The target is the divalent-cation tolerance protein CutA from Alphaproteobacteria.

Target sequence: MSDIAIVHATFASSEEAETIGRRMVEERIAACVNLLGPCTSIYRWQGKVETATEHRALFKTTPQLARELADQIAALHGYDLPVIEIWPAAAGDAVAGWIDDSTR

Starting nanobody, numbered sequentially along its chain: QWQLVESGGGLVQAGGSLRLSCTASGFIDVDYNMGWYRQTAGNEREWVAFIFARGRTLYADSVKGRFTISRDNAKNTVYLQMNSLKPEDTAVYYCAARDDGFFYKRHWGQGTPVTVSS

Co-folded model of the target and the binder:
């Protein structure tokens, strides 16, 4: 097992998630992106608990690139306050090697 | 508290060049991610170019090869050199920055209009 990083982000639309996801792979700052489709978000806003539909993506990269990937997603993100999270993770050595090679 | 002030906009003929500047003031950390958006009438703001704290840059496909973003950290200033301008580049250009505190809150400048005549 070798260390990798997962960057998780939510988006207002599937089109935004796909556009940003594709760009991060093209820029070689993510090895891949999984577009997970819609989710139901439940959150507190102005004293009320509200519900909305959002769209999730999981980006896979190296631990060394995780912060830069998060920064680039944030730059392209339509929200003024996007939630972008970095999850440390482990993968098999062959998969981690492929992630290294894909983000070079 | 945060202020972003754009300058350098104006009228220019197609094929010409302009250099936009954005100076940041307030509680600025050197690790800020800064960049440019633009907005045409009736449309949403679209990103144009970014420079990240570690020096990587990102360009929209429509401007790649024509625009160059750079930073002078001593002056807290980001520049956008716009060459080979086209009428389609006509827009109000906004400087933007996101803080470095993992909140990614975006801060906007007032905008500087750019007009490219055909």

All structures and binding effects here are predictions from modelled interfaces, and none has been measured.

## Mutant 1

What happens when the starting nanobody receives L58Y in CDR2 and R98Q in CDR3?

The result is a large predicted loss. Binder L58 rests against target E27 and L76, while binder R98 hydrogen-bonds to the target backbone at A74 and D80 and lies against A74 and P82. Tyrosine may be too bulky and glutamine too short, but the mutant cannot be placed reliably and neither swap is isolated. The starting nanobody remains the working design.

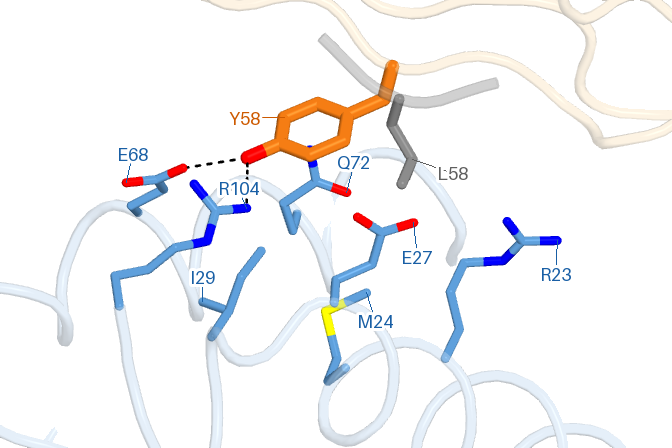
L58Y near target R23, E27 and Q72, with the old side chain gray, the new one orange and target residues blue. These views use one predicted model apiece and draw its polar contacts as dashes; the discussion ignores those that don't recur across predictions.

## Mutant 2

How does L58D fare on its own?

It is predicted to be strongly deleterious, leaving no dependable binding arrangement. Aspartate probably gives up leucine's nonpolar contact with target L76 while bringing a negative charge close to target E27.

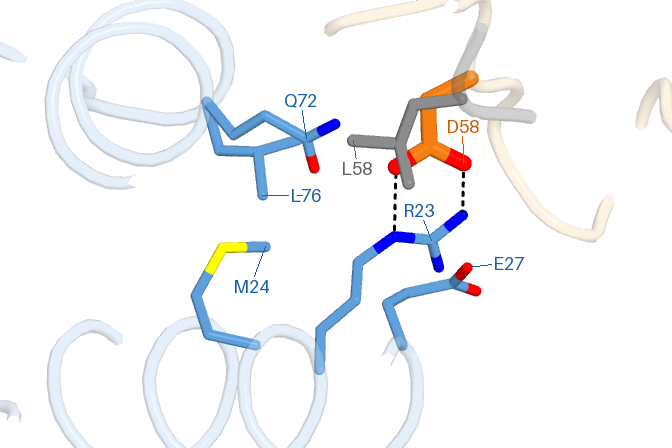
L58D among target R23, M24, E27, Q72 and L76.

## Mutant 3

What do F102V, Y104G and R106K do together in CDR3?

They make the nanobody less likely to bind, by the model. Glycine removes the ring that covers target A70, D71, A74 and P82, along with its hydrogen bond to D71. Binder R106 hydrogen-bonds to the target backbone at H77, G78 and D80 and forms a salt bridge with D80, whereas lysine only grazes that area. Binder V102 does gain contact with target A70 and I84 and a backbone hydrogen bond to D71, apparently too little to compensate.

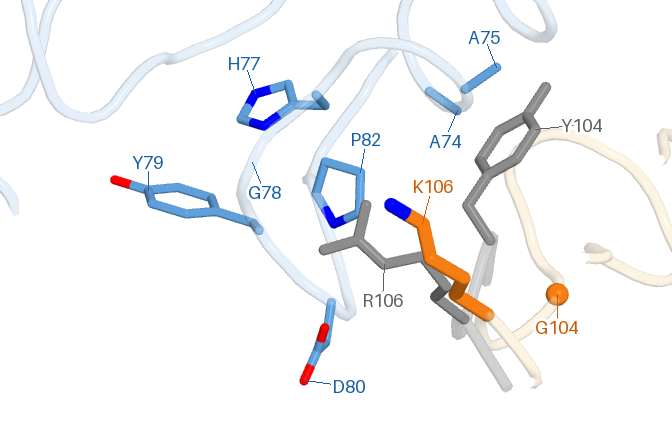
R106K and Y104G beside target A74, H77, G78, D80 and P82.

## Mutant 4

What is the effect of R106Y alone?

A large loss is predicted, and the model finds no convincing fit. Tyrosine cannot form arginine's salt bridge with target D80. Since lysine also loses the hydrogen bonds in the previous mutant, this target loop may need arginine's reach and hydrogen-bonding pattern as well as its charge.

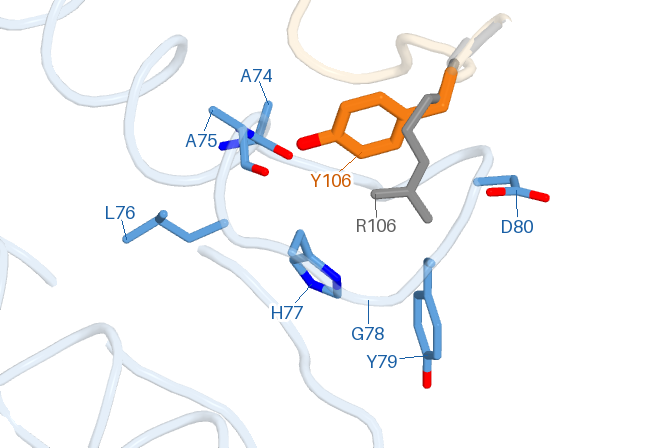
R106Y laid onto the working design's pose, near target H77, G78, Y79 and D80.

## Mutant 5

How does the nanobody respond to N33H in CDR1 with Y59Q in CDR2?

By the model, it becomes far less likely to bind. Binder N33 hydrogen-bonds to target D71, where a histidine ring may fit poorly. Binder Y59 bonds to target R23 through its backbone, which glutamine could do in principle. Without a trustworthy structure for the mutant, the cause stays open.

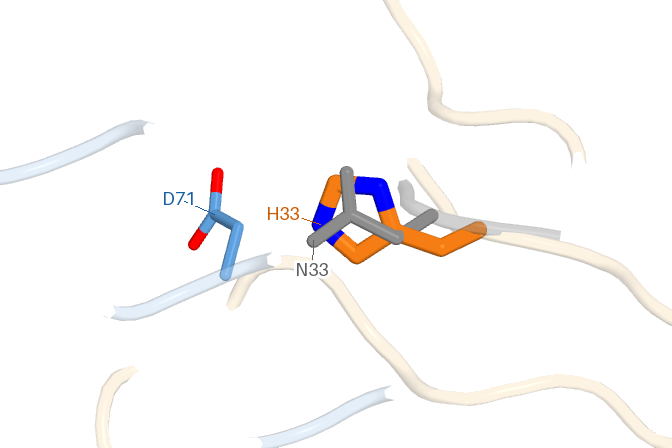
N33H next to target D71.

## Mutant 6

What comes of pairing R54H with L58R in CDR2?

The pair is predicted to be strongly deleterious. Binder R54 only brushes target Q64 and E68, while binder L58 sits against target E27 and L76. Arginine at 58 could attract E27 but may be a poor neighbour for the nonpolar L76. This is tentative, since the swaps come together and the mutant's placement is uncertain.

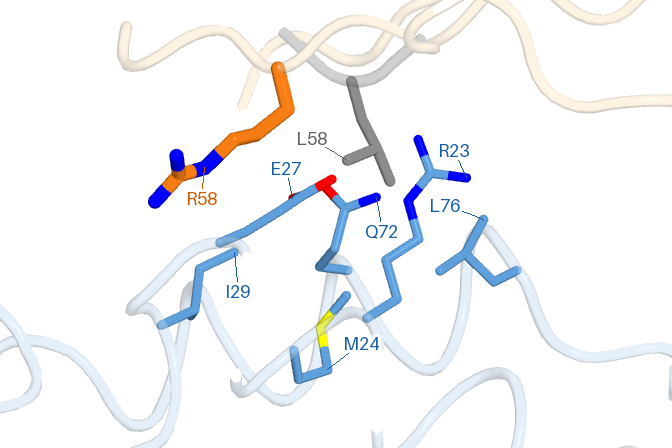
L58R surrounded by target R23, E27, I29 and L76.

## Mutant 7

Which way do R54S in CDR2 and K105R in CDR3 move the prediction?

They bring a predicted gain. The short serine hydrogen-bonds to target E68, which arginine only skims. At binder position 105, lysine's glancing contact with target D80 and L81 gives way to an arginine lying against L81. Either change could be responsible, and both are carried into the working design.

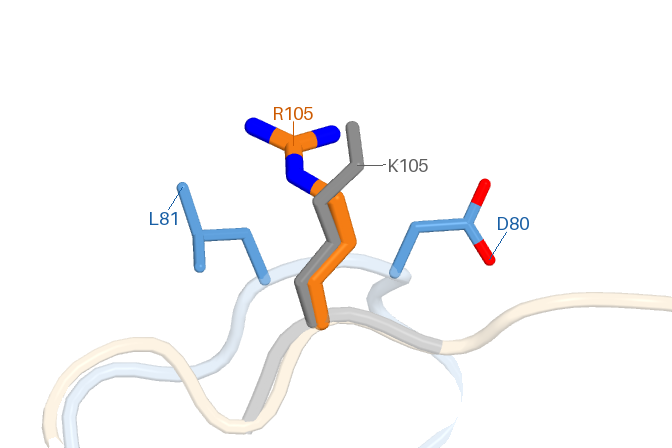
K105R beside target D80 and L81.

## Mutant 8

What if the CDR2 swaps F50Y and L58D are made in this background?

The model predicts a large loss and cannot settle on a bound structure. Binder F50 touches the small, nonpolar target A75, where an extra hydroxyl may be unwelcome. However, L58D has already produced a large predicted loss by itself, so this mutant says little about F50Y.

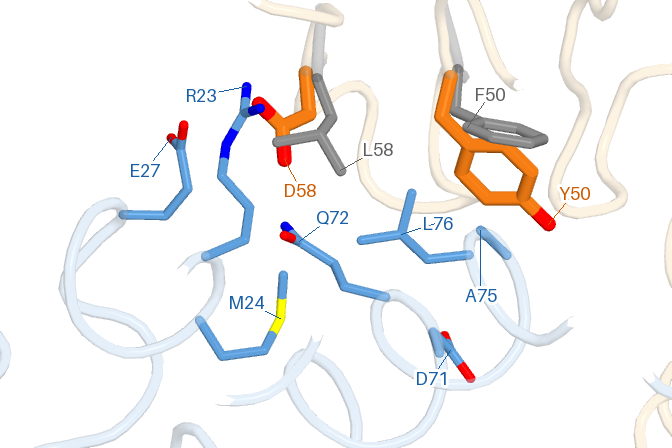
L58D and F50Y laid onto the working design's pose, near target E27, A75 and L76.

## Mutant 9

What does adding a hydroxyl through F52Y do in CDR2?

It leaves the nanobody far less likely to bind, by the model. The phenylalanine ring lies on a target helix at D71, Q72 and A75. A snug site might offer the hydroxyl neither room nor a partner, although there is no reliable mutant structure to confirm this.

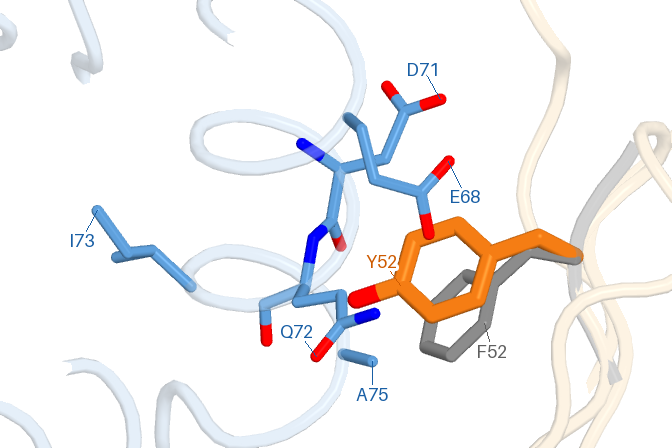
F52Y superimposed on the working design's pose, beside target D71, Q72 and A75.

## Mutant 10

How does the charge reversal D100R in CDR3 turn out?

It is predicted to be beneficial. Aspartate forms a salt bridge with target R67, whereas arginine forms one with target D71, lies against both residues and keeps the backbone hydrogen bond to R67. Elsewhere, binder Y104 gains a hydrogen bond to target R67, and binder D61 loses its salt bridge with target R23. The new contacts seem to outweigh both that loss and the like charge now near R67. D100R joins the working design.

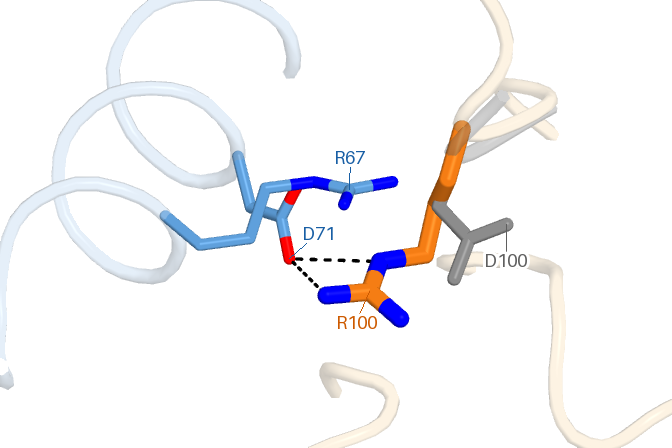
D100R with target R67 and D71.

## Mutant 11

What follows from N33S and M34R in CDR1, together with A53P in CDR2?

The outcome is a predicted gain, which the direct contacts do little to explain. Binder S33 touches target D71 more lightly than asparagine does, binder P53 just reaches it, and position 34 has no lasting target contact either way. The effect may be indirect: binder F50 now meets target L76 and binder F103 meets target V83, though binder Y104 loses a hydrogen bond to the backbone of target D71. All three swaps are kept.

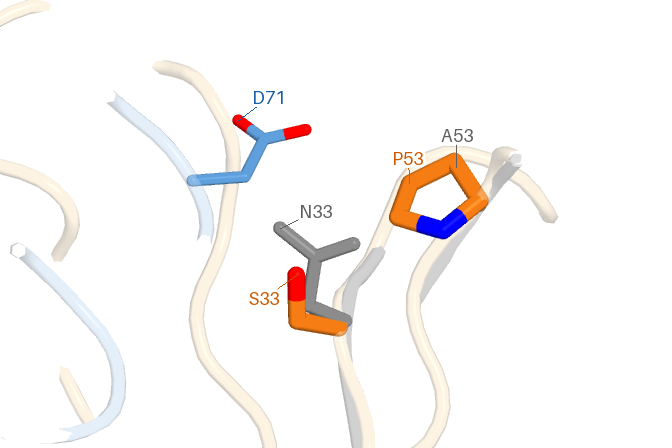
N33S and A53P near target D71.

## Mutant 12

Where does V30D in CDR1 leave the prediction?

The swap is predicted to be neutral. Neither valine nor aspartate is in sustained contact with the target, which probably explains why the added charge matters so little. The working design keeps V30.

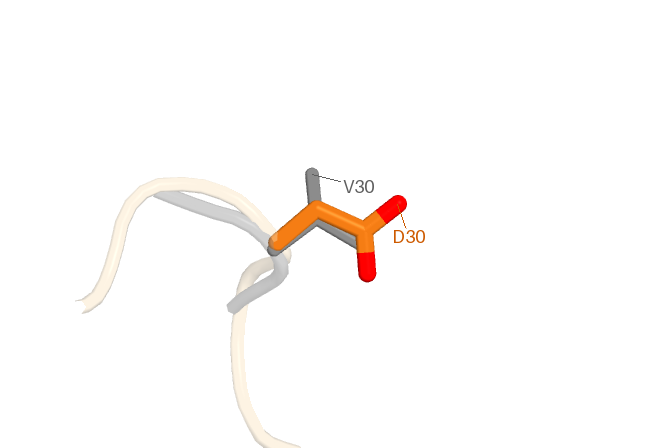
V30D, with no target residue close enough to be drawn.

## Mutant 13

What is the combined effect of F52N and S54R in CDR2 and Y104V in CDR3?

Together they give a large predicted loss, with no credible bound arrangement. The swaps remove the F52 ring from the target helix and the serine that bonds to target E68. Valine is also unlikely to replace binder Y104, which hydrogen-bonds to target R67 and D71 and spans A70, D71, A74, P82 and I84. Each swap could contribute.

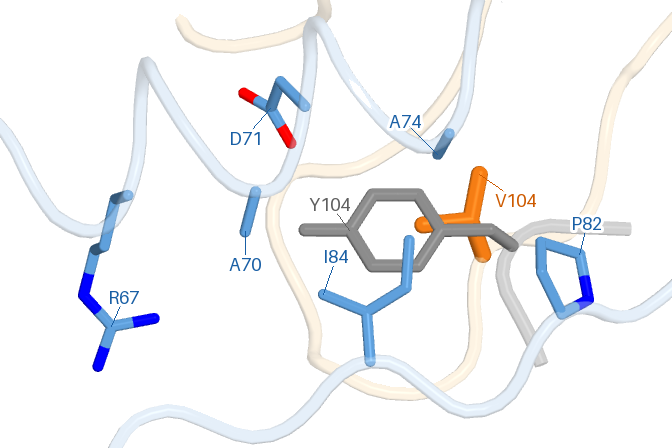
Y104V amid target R67, A70, D71, A74, P82 and I84.

## Mutant 14

How do L58H in CDR2 and R98K in CDR3 fare?

This mutant is far less likely to bind, by the model, and its position on the target is unresolved. Binder R98 hydrogen-bonds to the target backbone at A74, H77 and Y79, a network that lysine's single amino group would struggle to reproduce. Histidine also puts a more polar ring beside target L76, so the effects cannot be separated.

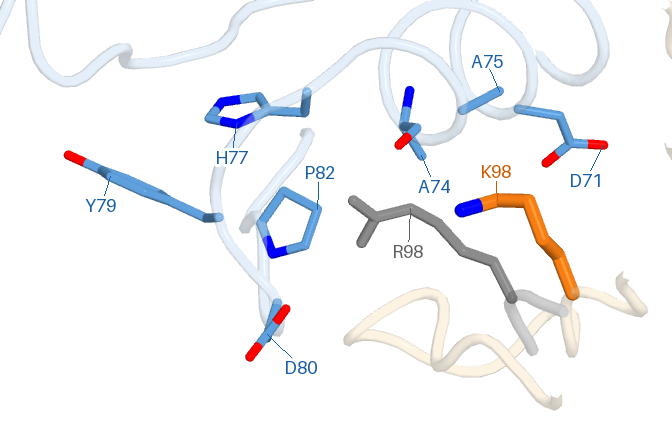
R98K near target A74, H77, Y79 and P82.

## Mutant 15

What does the added methyl group of S54T do?

It produces a predicted loss. Threonine keeps the hydrogen bond to target E68, so the contacts do not explain the result. Its branched side chain may sit less comfortably in this part of CDR2, and serine stays.

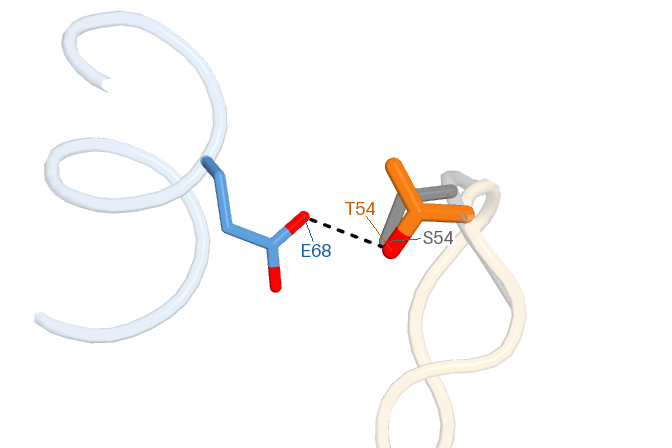
S54T next to target E68.

## Mutant 16

What happens when F52D puts an acid in CDR2?

The swap is predicted to be strongly deleterious, and no well-defined complex emerges. Aspartate lacks the broad ring that covers target D71, Q72 and A75, and it would probably be repelled by D71.

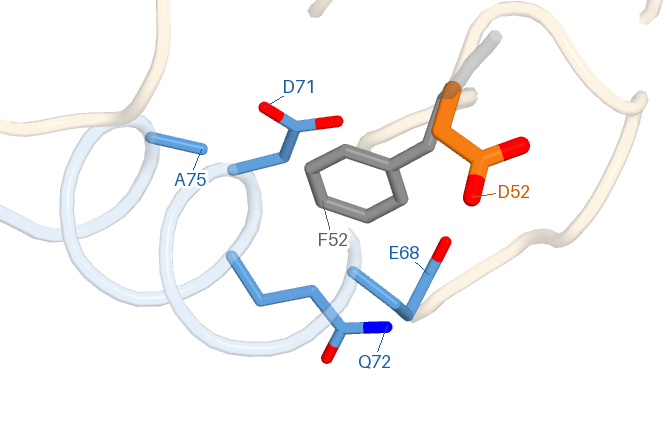
F52D laid onto the working design's pose, near target E68, D71, Q72 and A75.

## Mutant 17

What results from Y59R in CDR2 together with Y104E in CDR3?

A large predicted loss follows. Binder R59 retains the backbone hydrogen bond to target R23, but binder E104 gives up tyrosine's contacts and only brushes target D80 and L81. Binder R98 also loses its bonds to target H77 and Y79, and binder F103 leaves target L81, while binder F102 and R106 pick up new contacts. Y104E looks the likelier cause, though it is not tested alone.

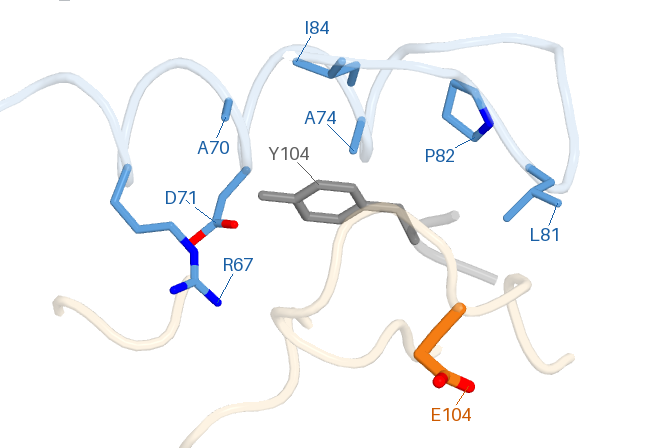
Y104E among target R67, D71, A74, L81 and P82.

## Mutant 18

How does CDR3 take the ring-bearing swaps R98H and R100Y?

The nanobody becomes far less likely to bind, by the model. Histidine rests on target A75 without arginine's hydrogen bonds to the target backbone. Binder Y100 lies against target D71 and A74 but cannot keep the salt bridge to D71, and binder Y104 loses its hydrogen bond there too. New bonds from binder R56 and R106 to the target backbone apparently fail to make up the difference.

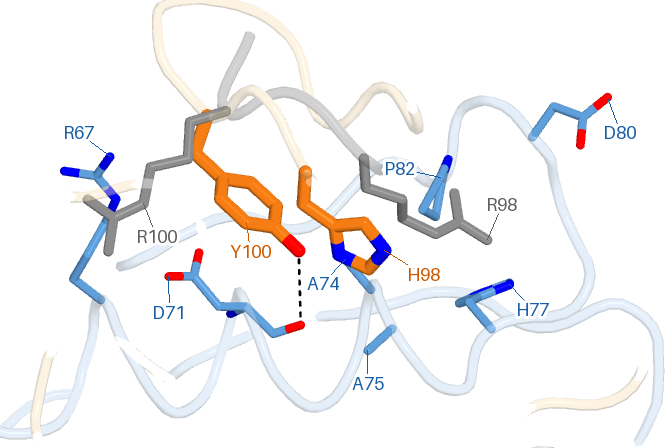
R98H and R100Y near target R67, D71, A74, A75 and H77.

## Mutant 19

What does F52Y do now that the working design carries S33, R34, P53 and R100?

It again gives a large predicted loss. This time tyrosine is modelled against target D71, Q72 and A75, just as phenylalanine is, so the contacts offer no explanation. The same outcome in both backgrounds suggests that the hydroxyl itself is poorly accommodated.

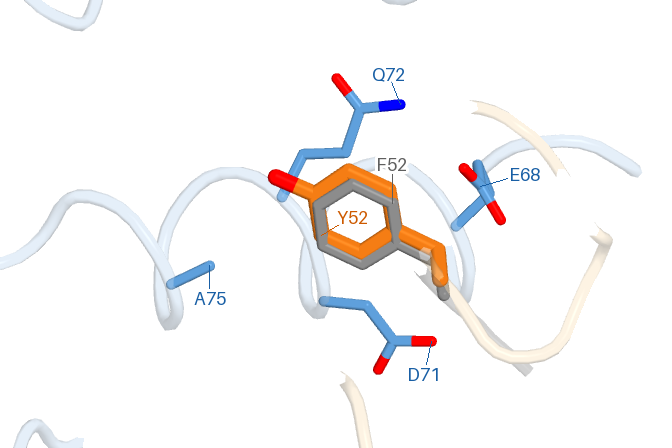
F52Y beside target E68, D71, Q72 and A75.

## What CutA wants from a binder

The best design overall is mutant 11, carrying N33S, M34R, A53P, R54S, D100R and K105R, with a large predicted gain over the start.

Final sequence: QWQLVESGGGLVQAGGSLRLSCTASGFIDVDYSRGWYRQTAGNEREWVAFIFPSGRTLYADSVKGRFTISRDNAKNTVYLQMNSLKPEDTAVYYCAARDRGFFYRRHWGQGTPVTVSS

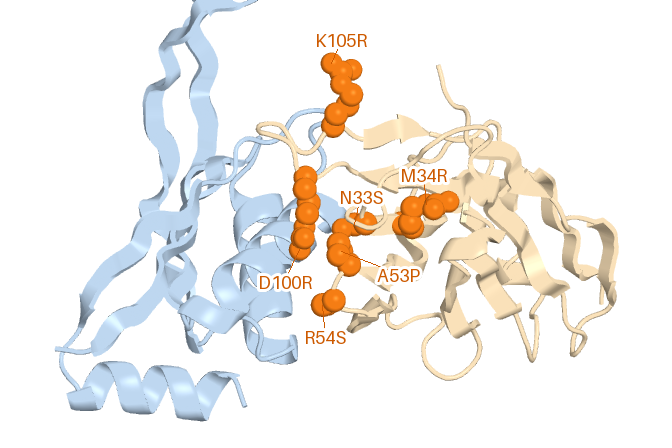
The final complex, with the target pale blue, the binder pale orange and side chains that differ from the start as orange spheres.

The predictions favor nonpolar side chains along the target helix from D71 to L76: phenylalanine at binder positions 50 and 52 and leucine at 58. Around them, binder W47 meets target R23 and L76, binder Y37 hydrogen-bonds to the backbone of target A75, and the backbone of binder Y59 bonds to target R23. A small serine at binder position 54 suits target E68.

In CDR3, they favor tyrosine at 104, which bridges the target helix and the P82 and I84 patch while hydrogen-bonding to R67 and D71. They also favor arginines at 98 and 106 to hold the target backbone between A74 and D80, and at 100 to pair with target D71. Binder F103 and R105 add contact around target L81.

The clearest swaps to avoid, each a predicted loss on its own, are F52Y, F52D, S54T, L58D and R106Y. Replacing binder R98 or Y104 is also disfavored, although that evidence comes only from combined swaps.